# Reading the interface of a pseudoazurin minibinder

The target, pseudoazurin from Rhodobacterales: MRIPTNPLRLLSVSLSLGFAPMFAQAEEHRILMLNAAADDAQHTNVFAPDILHIALGDTVTFIPRDEGHNTASKRGMIPEGAEPWNSPMDEEFSVTLTVPGIYGYLCLPHYEMGMVGLIIVGDGDANVQAARKVRHPGAARSAFRALFKEVDTLR

The starting minibinder, 93 residues long: MEEIVKEEIYIYPSDEGGLAVKIKLLTKSGIEIVGAIFPNDGIPVLVLRGVSKKGREFAYYEKVSPNLSPEEMVELIKKVIKEKLEENLKKLQ

Predicted starting complex, target first:
């Protein structure tokens, strides 16, 4: 007396969506170097925007809209493994950012006057605590504090 | 050649470690100049900014030797101020 067992073979169709690497097109972002903010002429010597959120592998181009400026990364305010930069005066300058984290930067002649900015690559978490601890001269201290406060409201 | 009518020199400990030097000048024509050397994370820089009565500006930086004494820093800042003020006089008018 044989009991027929009919095992229903479910054909598992593994839909392997081929991982075509979705190369997000690397984007170029622009930061203007200005003698005064467009919306407040009393806010002198600014990067615009002074907070920029970008994807991994994007390029940031600093545009010398006004004379008298450069861009330099701040030691201790870039993620480990990132390349620091220090642009010539009055030149258009590009940097491609391939390490996730927060990047603090400044204009060397106007640093103590508060001409500073942040670029956030990805979520920025890798080095945010270390970047907050860096000390700054003059008005740069309060300027970075305000930027980090704004970053906190955006998270 | 612009005549200097006021000069202030500050030598102080930098928050970055080491010494910083700052020089503030005022010329007879009313140009305000700040020149400074900062440690800049172990690669010290000379920075310079000037603004005229009319609000016209110039700025400059260069890398400098990490081995300068405070007195050598003062001398270098004054030298670079003189050079850059001369180069920028027409722009500041």
């Amino acid at each position: 007396m044989r009991i027929p067992t009919n095992p229903l073979r479910l054909l598992s169709v593994s839909l392997s969506l081929g991982f075509a690497p979705m190369f997000a097109q690397a984007e170029e972002h622009r930061i203007l170097m200005l003698n005064a903010a467009a919306d407040d002429a009393q806010h002198t010597n600014v990067f615009a925007p002074d907070i920029l959120h970008i994807a991994l592998g994007d390029t940031v181009t600093f545009i010398p809209r006004d004379e008298g400026h450069n861009t330099a990364s701040k030691r201790g305010m870039i993620p480990e493994g990132a390349e620091p930069w220090n642009s010539p005066m009055d030149e258009e300058f590009s940097v491609t950012l391939t390490v996730p984290g927060i990047y603090g930067y400044l204009c060397l002649p106007h640093y103590e006057m508060g001409m500073v900015g942040l670029i956030i690559v990805g979520d920025g978490d890798a080095n945010v605590q270390a970047a907050r601890k860096v000390r700054h001269p003059g008005a740069a201290r309060s300027a970075f504090r305000a930027l980090f406060k704004e970053v906190d409201t955006l998270r | 050649m612009e005549e200097i009518v006021k000069e202030e020199i500050y030598i102080y400990p930098s928050d970055e470690g080491g010494l910083a030097v700052k020089i503030k000048l005022l010329t007879k024509s009313g140009i305000e100049i700040v020149g400074a050397i900062f440690p800049n994370d172990g690669i010290p820089v000379l920075v310079l900014r000037g603004v005229s009565k009319k609000g016209r500006e110039f700025a400059y930086y260069e890398k400098v030797s990490p081995n300068l004494s405070p007195e050598e820093m003062v001398e270098l800042i004054k030298k670079v101020i003189k050079e850059k003020l001369e180069e920028n006089l027409k722009k500041l008018q």

The site consisted mostly of target loops. Leu108, Pro109 and Met89 offered a nonpolar patch to the binder's strands, bordered by polar Asn70, Ser73 and Asn86. The target also presented basic Lys74 and Arg75 and acidic Glu67 and Glu112.

All structures here were modeled rather than measured, so every effect on binding is a prediction. Each variant was made from the running best, initially the starting design, and compared with it. Edited residues always belong to the binder, and the partners they touch belong to the target.

## The strands facing target Glu112

The first variant put histidine in place of Lys22, a second-strand residue that formed a salt bridge with Glu112. It was expected to be a much weaker binder, and no reliable bound arrangement emerged. Histidine is shorter than lysine and mostly neutral, so it probably could not sustain the charge pairing.

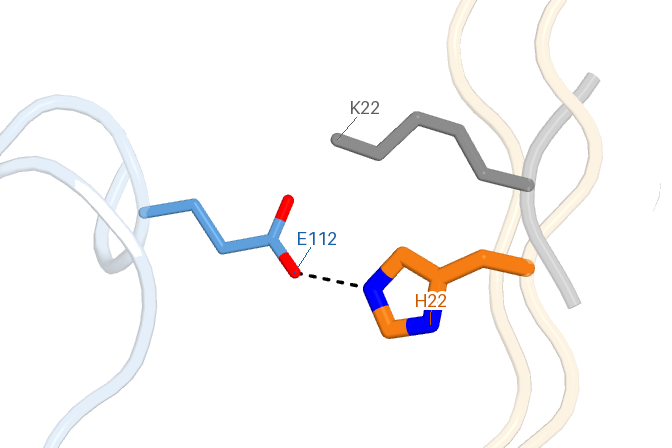
Histidine in place of Lys22 near target Glu112, with the old side chain gray, the new one orange and the target blue. Each close-up shows one of several predicted models, with close polar atoms joined by dashes; the text counts only contacts that most of the models share.

Isoleucine in place of Lys22 came together with threonine in place of Arg49. Both old residues paired with Glu112, and Arg49 also lay against Met113 and hydrogen-bonded to the Pro109 backbone. A far weaker binder was expected, one that could not be placed on the target with confidence. Removing two positive partners of Glu112 was a plausible cause, though their shares could not be separated.

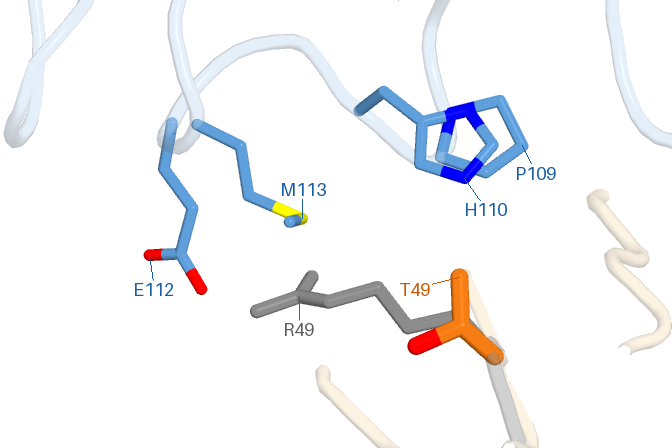
Threonine in place of Arg49, overlaid on the earlier pose, with target Pro109, His110, Glu112 and Met113.

Next came asparagine in place of Lys22, again at the bridge to Glu112. This variant was expected to be a weaker binder. Asn22 hydrogen-bonded to the glutamate, but a neutral amide apparently made an incomplete substitute for a positive charge.

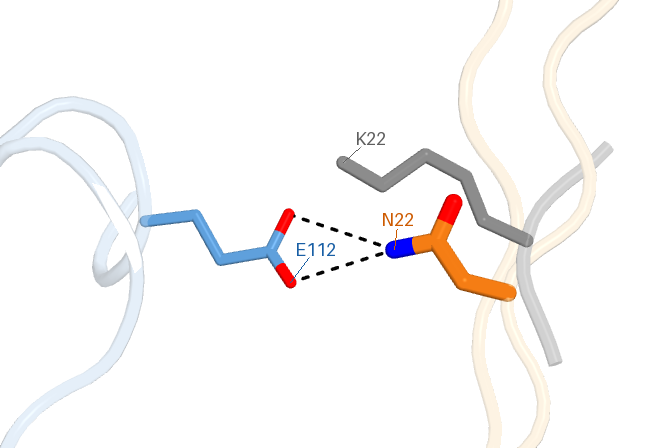
Asparagine in place of Lys22, beside target Glu112.

## The surface around target Leu108

One variant combined lysine in place of Ala36 with histidine in place of Asn40, both on the third strand. Ala36 had no lasting contact, and Asn40 only grazed Leu108. The result was expected to be a much stronger binder, and both edits entered the running best.

Lys36 added a salt bridge to Glu112, while His40 hydrogen-bonded to the Ser73 backbone and nestled against Lys74, Leu106 and Leu108. Elsewhere in the binder, Glu16 gained a bridge to Arg75, Asp41 packed against Lys74, and Glu57 bonded to His110. Both charge pairing and closer packing may have helped, but neither edit was tried alone.

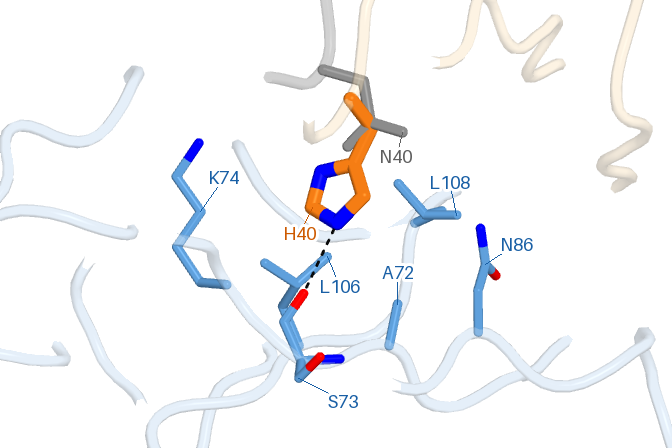
Histidine in place of Asn40, among target Ser73, Lys74, Leu106 and Leu108.

Arginine in place of His40 changed the residue now lying between Ser73 and the leucines. The expectation was a far weaker binder. The complex adopted a different arrangement, with Arg40 bonding to Asn45 and the Asn35 backbone. A long cation probably fitted poorly beside the leucines and positively charged Lys74.

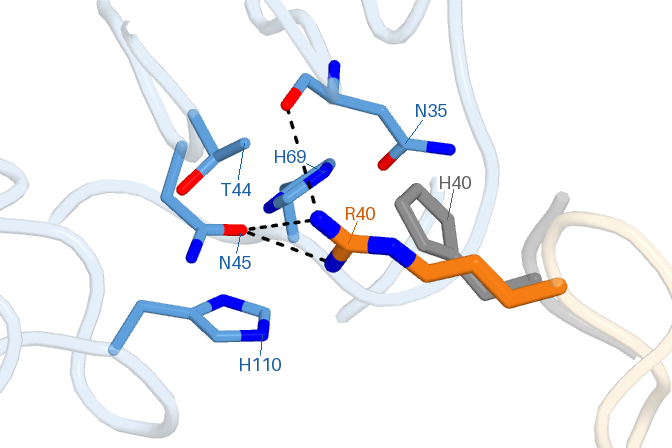
Arginine in place of His40 near target Asn35 and Asn45, with the old binder overlaid on the new pose.

Glutamate in place of Phe38 was paired with glycine in place of Ala59. The phenylalanine had covered Leu108, and the alanine had met Gly68 and Pro109. This design was expected to be a much weaker binder. Glu38 found no stable partner, Gly59 only brushed the surface, and binder His40 lost contact with Lys74, although binder Glu57 gained a bond to Asn45. Both edits removed nonpolar packing, so either could have been responsible.

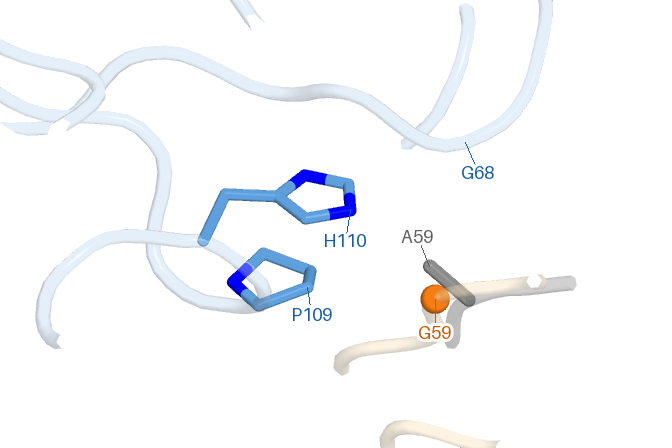
Glycine in place of Ala59, opposite target Gly68, Pro109 and His110.

## The edge near target Asn86 and Met89

On the fourth strand, tyrosine went in place of Val45, which scarcely reached Leu108. The variant was expected to be a stronger binder and became the running best. Tyr45 rested on Leu108 and hydrogen-bonded to Asn86, suggesting that a ring with a polar tip suited this boundary of the nonpolar patch. Binder Tyr61 picked up a bond to the Ser87 backbone, while binder Glu57 lost its bond to His110.

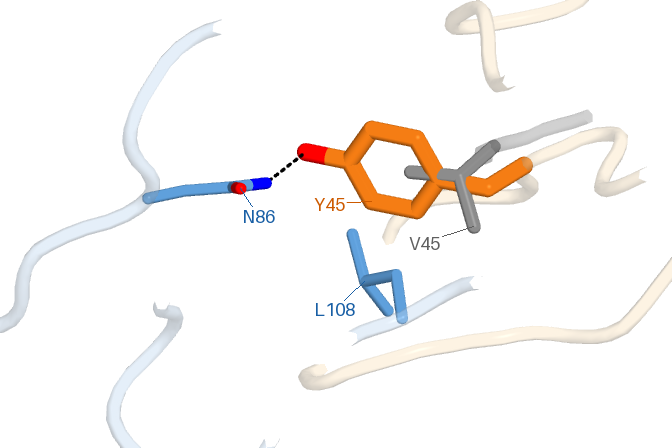
Tyrosine in place of Val45, with target Asn86 and Leu108.

Methionine in place of Tyr61 altered a fifth-strand residue that touched Asn70, Met89 and Leu108 and bonded to Asn86 and the Ser87 backbone. A stronger binder was expected, and the edit was carried forward. Met61 gave up both hydrogen bonds but kept the packing and extended it to Pro109, while binder Asp15 came against Arg135. A flexible chain may have fitted the patch better, and hydrogen bonds can be worth little when water could supply them instead.

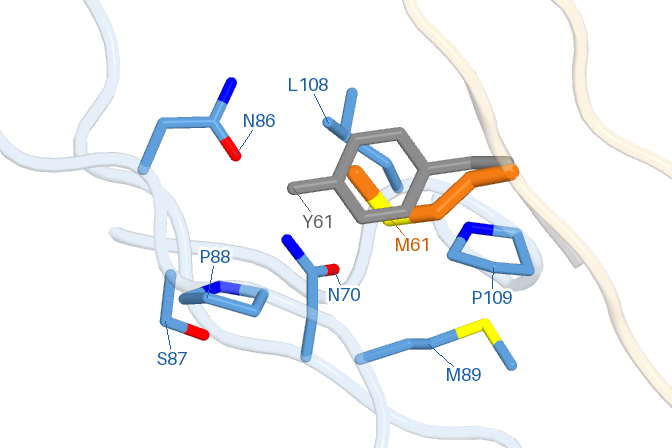
Methionine in place of Tyr61, among target Asn70, Met89, Leu108 and Pro109.

## Between target Lys74 and Pro109

Glutamine in place of His40 exchanged the ring that contacted Ser73, Lys74, Leu106 and Leu108 for an amide. It was expected to give a weaker binder. Gln40 kept the Ser73 bond and the Leu108 contact but missed Lys74 and Leu106, and binder Glu16 lost its bridge to Lys74. The hydrogen bond seemed to be only part of what histidine offered.

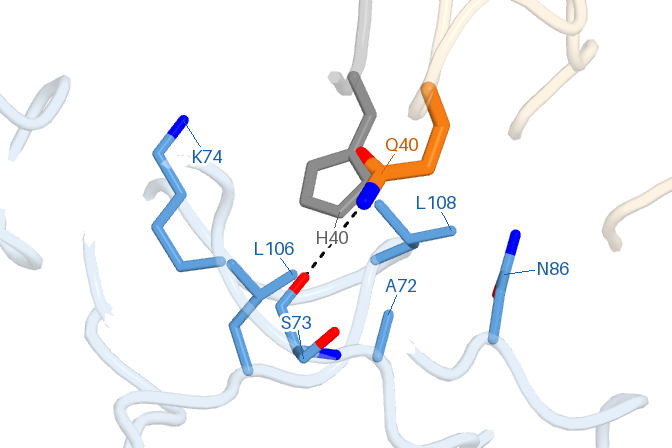
Glutamine in place of His40, near target Ser73, Lys74, Leu106 and Leu108.

Leucine was tried in place of Val47, a fourth-strand residue seated on Leu108 and Pro109. The variant was expected to be a far weaker binder. Leu47 touched the same two residues, so the local contacts did not explain the drop. However, binder Glu16 and Lys22 lost their respective bridges to Lys74 and Glu112, hinting that the extra bulk disturbed the wider fit.

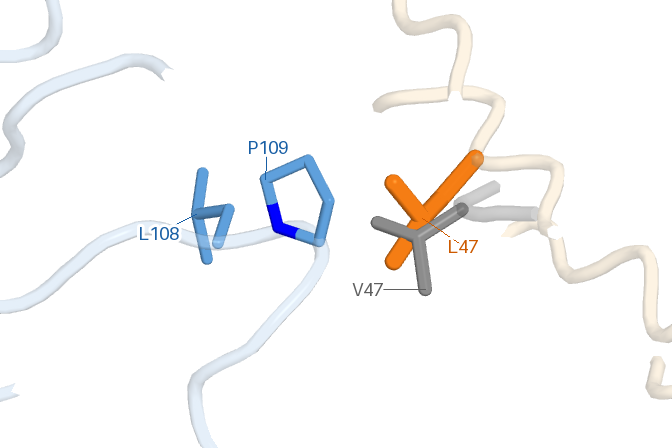
Leucine in place of Val47, against target Leu108 and Pro109.

Proline in place of Asp41 changed a loop residue that formed a salt bridge with Lys74 and hydrogen bonds with Arg75, packing against both. Here a much weaker binder was expected. Pro41 touched only Pro84, and neighboring binder His40 lost Lys74 and Leu106. Proline lacks both a charge and a backbone NH, and its rigidity may also have reshaped the loop.

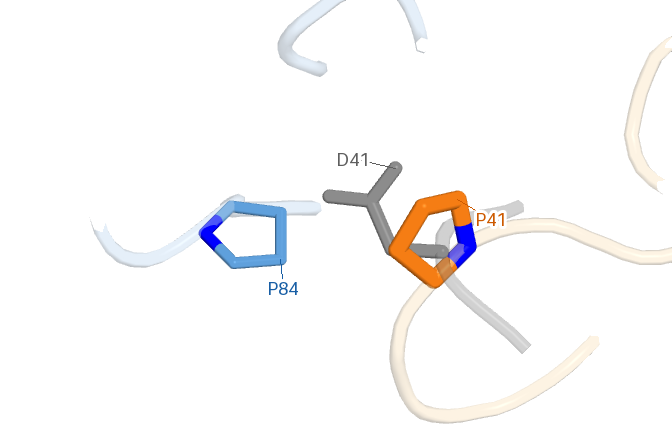
Proline in place of Asp41 near target Pro84, with the old binder overlaid on the new pose.

## The side facing target Met89 and Glu67

Tyrosine in place of Met61 accompanied tyrosine in place of Lys91. Met61 had contacted Asn70, Met89, Leu108 and Pro109, while Lys91, on the binder's helix, paired with Glu67. The combination was expected to be a weaker binder. Tyr61 recovered its hydrogen bonds but lost Pro109, Tyr91 made no persistent contact, and binder Tyr45 left Leu108. The earlier comparison at position 61 could account for the direction, leaving the value of the Glu67 bridge uncertain.

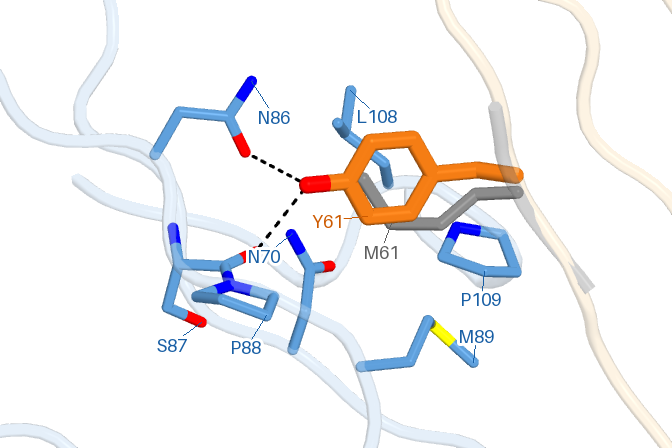
Tyrosine in place of Met61, with target Asn70, Asn86, Ser87, Met89, Leu108 and Pro109.

Tryptophan in place of Met61 put a larger side chain over that same patch. This too was expected to be a weaker binder. Trp61 met Asn70, Asn86, Met89 and Leu108 and bonded to the Ser87 backbone. Like tyrosine, it missed Pro109, suggesting that fit mattered more here than size.

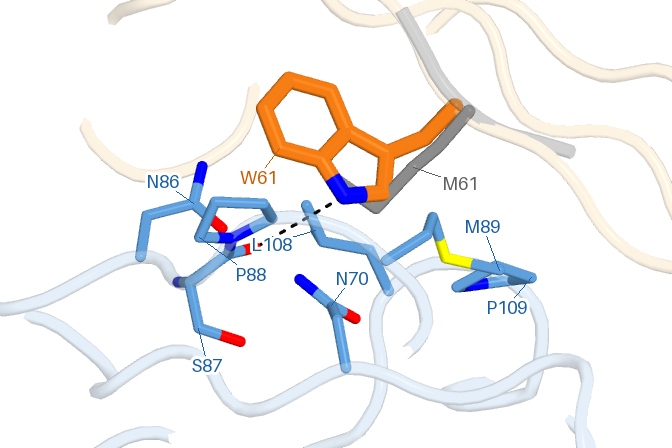
Tryptophan in place of Met61, with target Asn70, Asn86, Ser87, Met89, Leu108 and Pro109.

## The target loop from Ser73 to Arg75

Aspartate in place of Glu16 was combined with glutamine in place of His40. Glu16 had bridged from a loop to both Lys74 and Arg75, and His40 had contacted Ser73, Lys74 and the leucines. A much weaker binder was expected. Asp16 reached only Arg75, Gln40 kept the Ser73 bond but lost Lys74 and Leu106, and binder Asp41 lost its Lys74 bridge. Since glutamine alone had cost less, the shorter acid probably added to the loss.

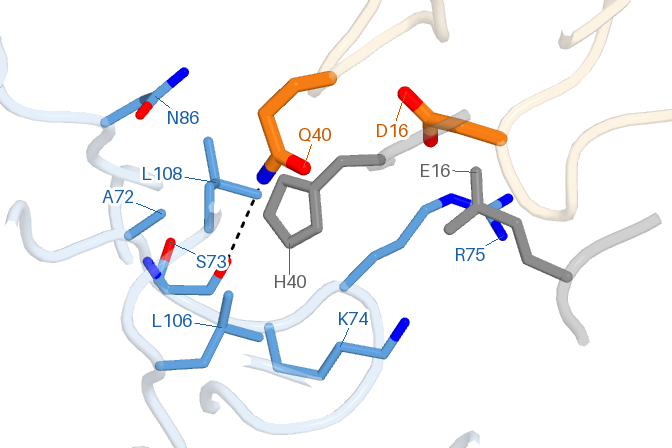
Glutamine in place of His40 and aspartate in place of Glu16, near target Ser73, Lys74, Arg75 and Leu108.

Leucine in place of His40 put a nonpolar side chain where the ring had bonded to Ser73 and met Lys74 and the leucines. It was expected to make a weaker binder. Leu40 retained Leu106 and Leu108 but neither Ser73 nor Lys74, so nonpolar packing alone appeared insufficient.

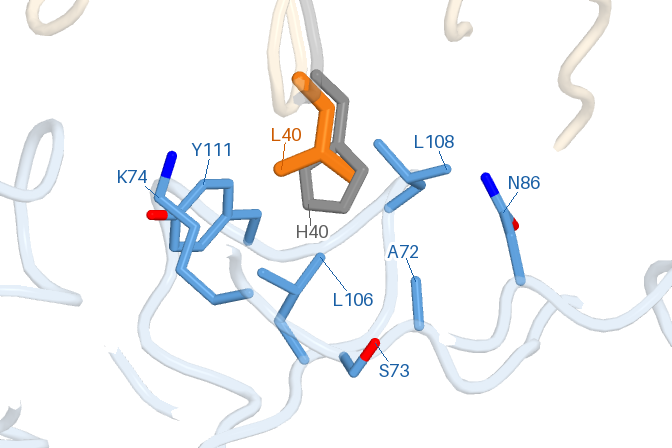
Leucine in place of His40, among target Ser73, Lys74, Leu106 and Leu108.

Glutamate in place of Asp41 lengthened the acid that engaged Lys74 and Arg75. The expectation was a weaker binder. Glu41 formed a salt bridge with Arg75 and kept a bond to its backbone, but let go of Lys74. With the charge unchanged, the likely difference was that aspartate's length let it serve both partners.

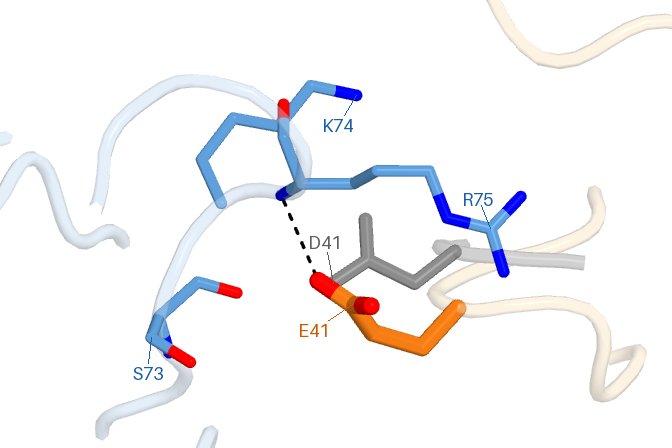
Glutamate in place of Asp41, beside target Ser73, Lys74 and Arg75.

Arginine in place of Val34, which only skimmed Glu112, came with valine in place of His40, the partner of Ser73, Lys74 and the leucines. This variant was expected to be a far weaker binder. Arg34 bridged to Glu112, but binder Lys22 lost its own bridge there, and Val40 touched only Asn86 and Leu108. The new charge may merely have displaced an old one while histidine's contacts were lost, though neither edit was isolated.

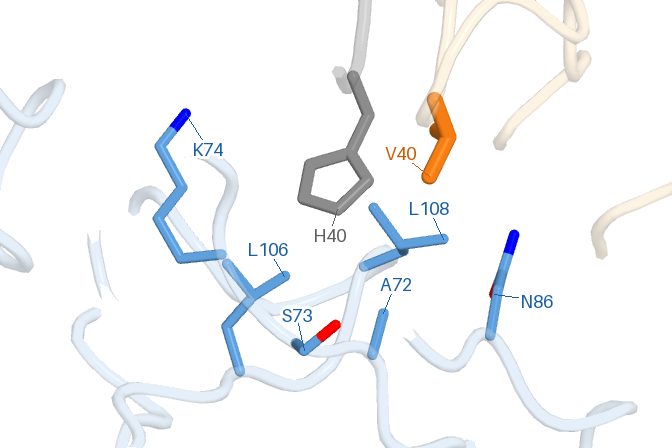
Valine in place of His40, near target Ser73, Asn86, Leu106 and Leu108.

Glutamine in place of Asp41 neutralized the residue that held Lys74 and Arg75. A weaker binder was expected. Gln41 bonded instead to Ser73 and the Trp85 backbone, which apparently did not repay the loss of both basic partners.

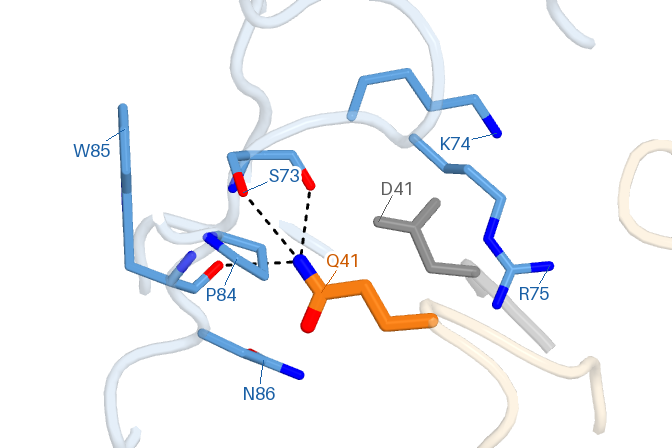
Glutamine in place of Asp41, with target Ser73, Lys74, Arg75 and Trp85.

## The whole interface

The overall best design carried Lys36, His40, Tyr45 and Met61. It was expected to be a much stronger binder than the starting design, and its interface was modeled with confidence.

Its sequence: MEEIVKEEIYIYPSDEGGLAVKIKLLTKSGIEIVGKIFPHDGIPYLVLRGVSKKGREFAYMEKVSPNLSPEEMVELIKKVIKEKLEENLKKLQ

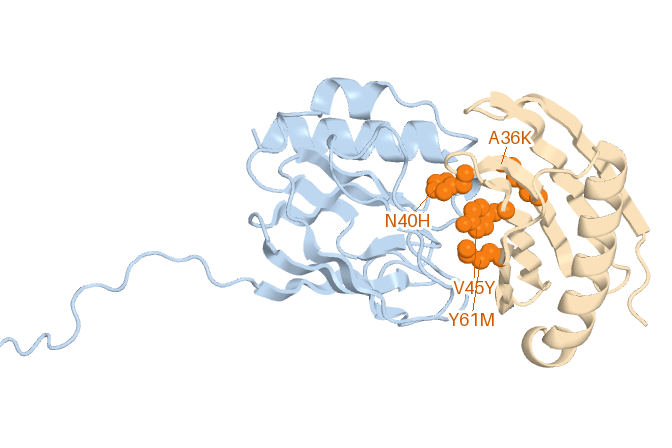
The final complex, with the target pale blue, the binder pale orange and the side chains changed from the start shown as orange spheres.

Over the target's Leu108 and Pro109, the predictions favored closely fitted packing: valine over leucine at binder position 47, methionine over tyrosine or tryptophan at 61, and a tyrosine at 45 that also reached Asn86. Binder Phe38 and Ala59 seemed worth keeping, although they were only changed together. At position 40, histidine combined a backbone hydrogen bond with broad packing, and every variant that replaced it fared worse.

Around that patch, the predictions favored complementary charges of suitable length. Binder Glu16 and Asp41 matched target Lys74 and Arg75, while binder Lys22, Lys36 and Arg49 surrounded target Glu112, with Lys22 the only one of those three tested alone. The predictions argued against neutralizing these pairs, changing the acids' reach, putting proline at position 41 or crowding position 47.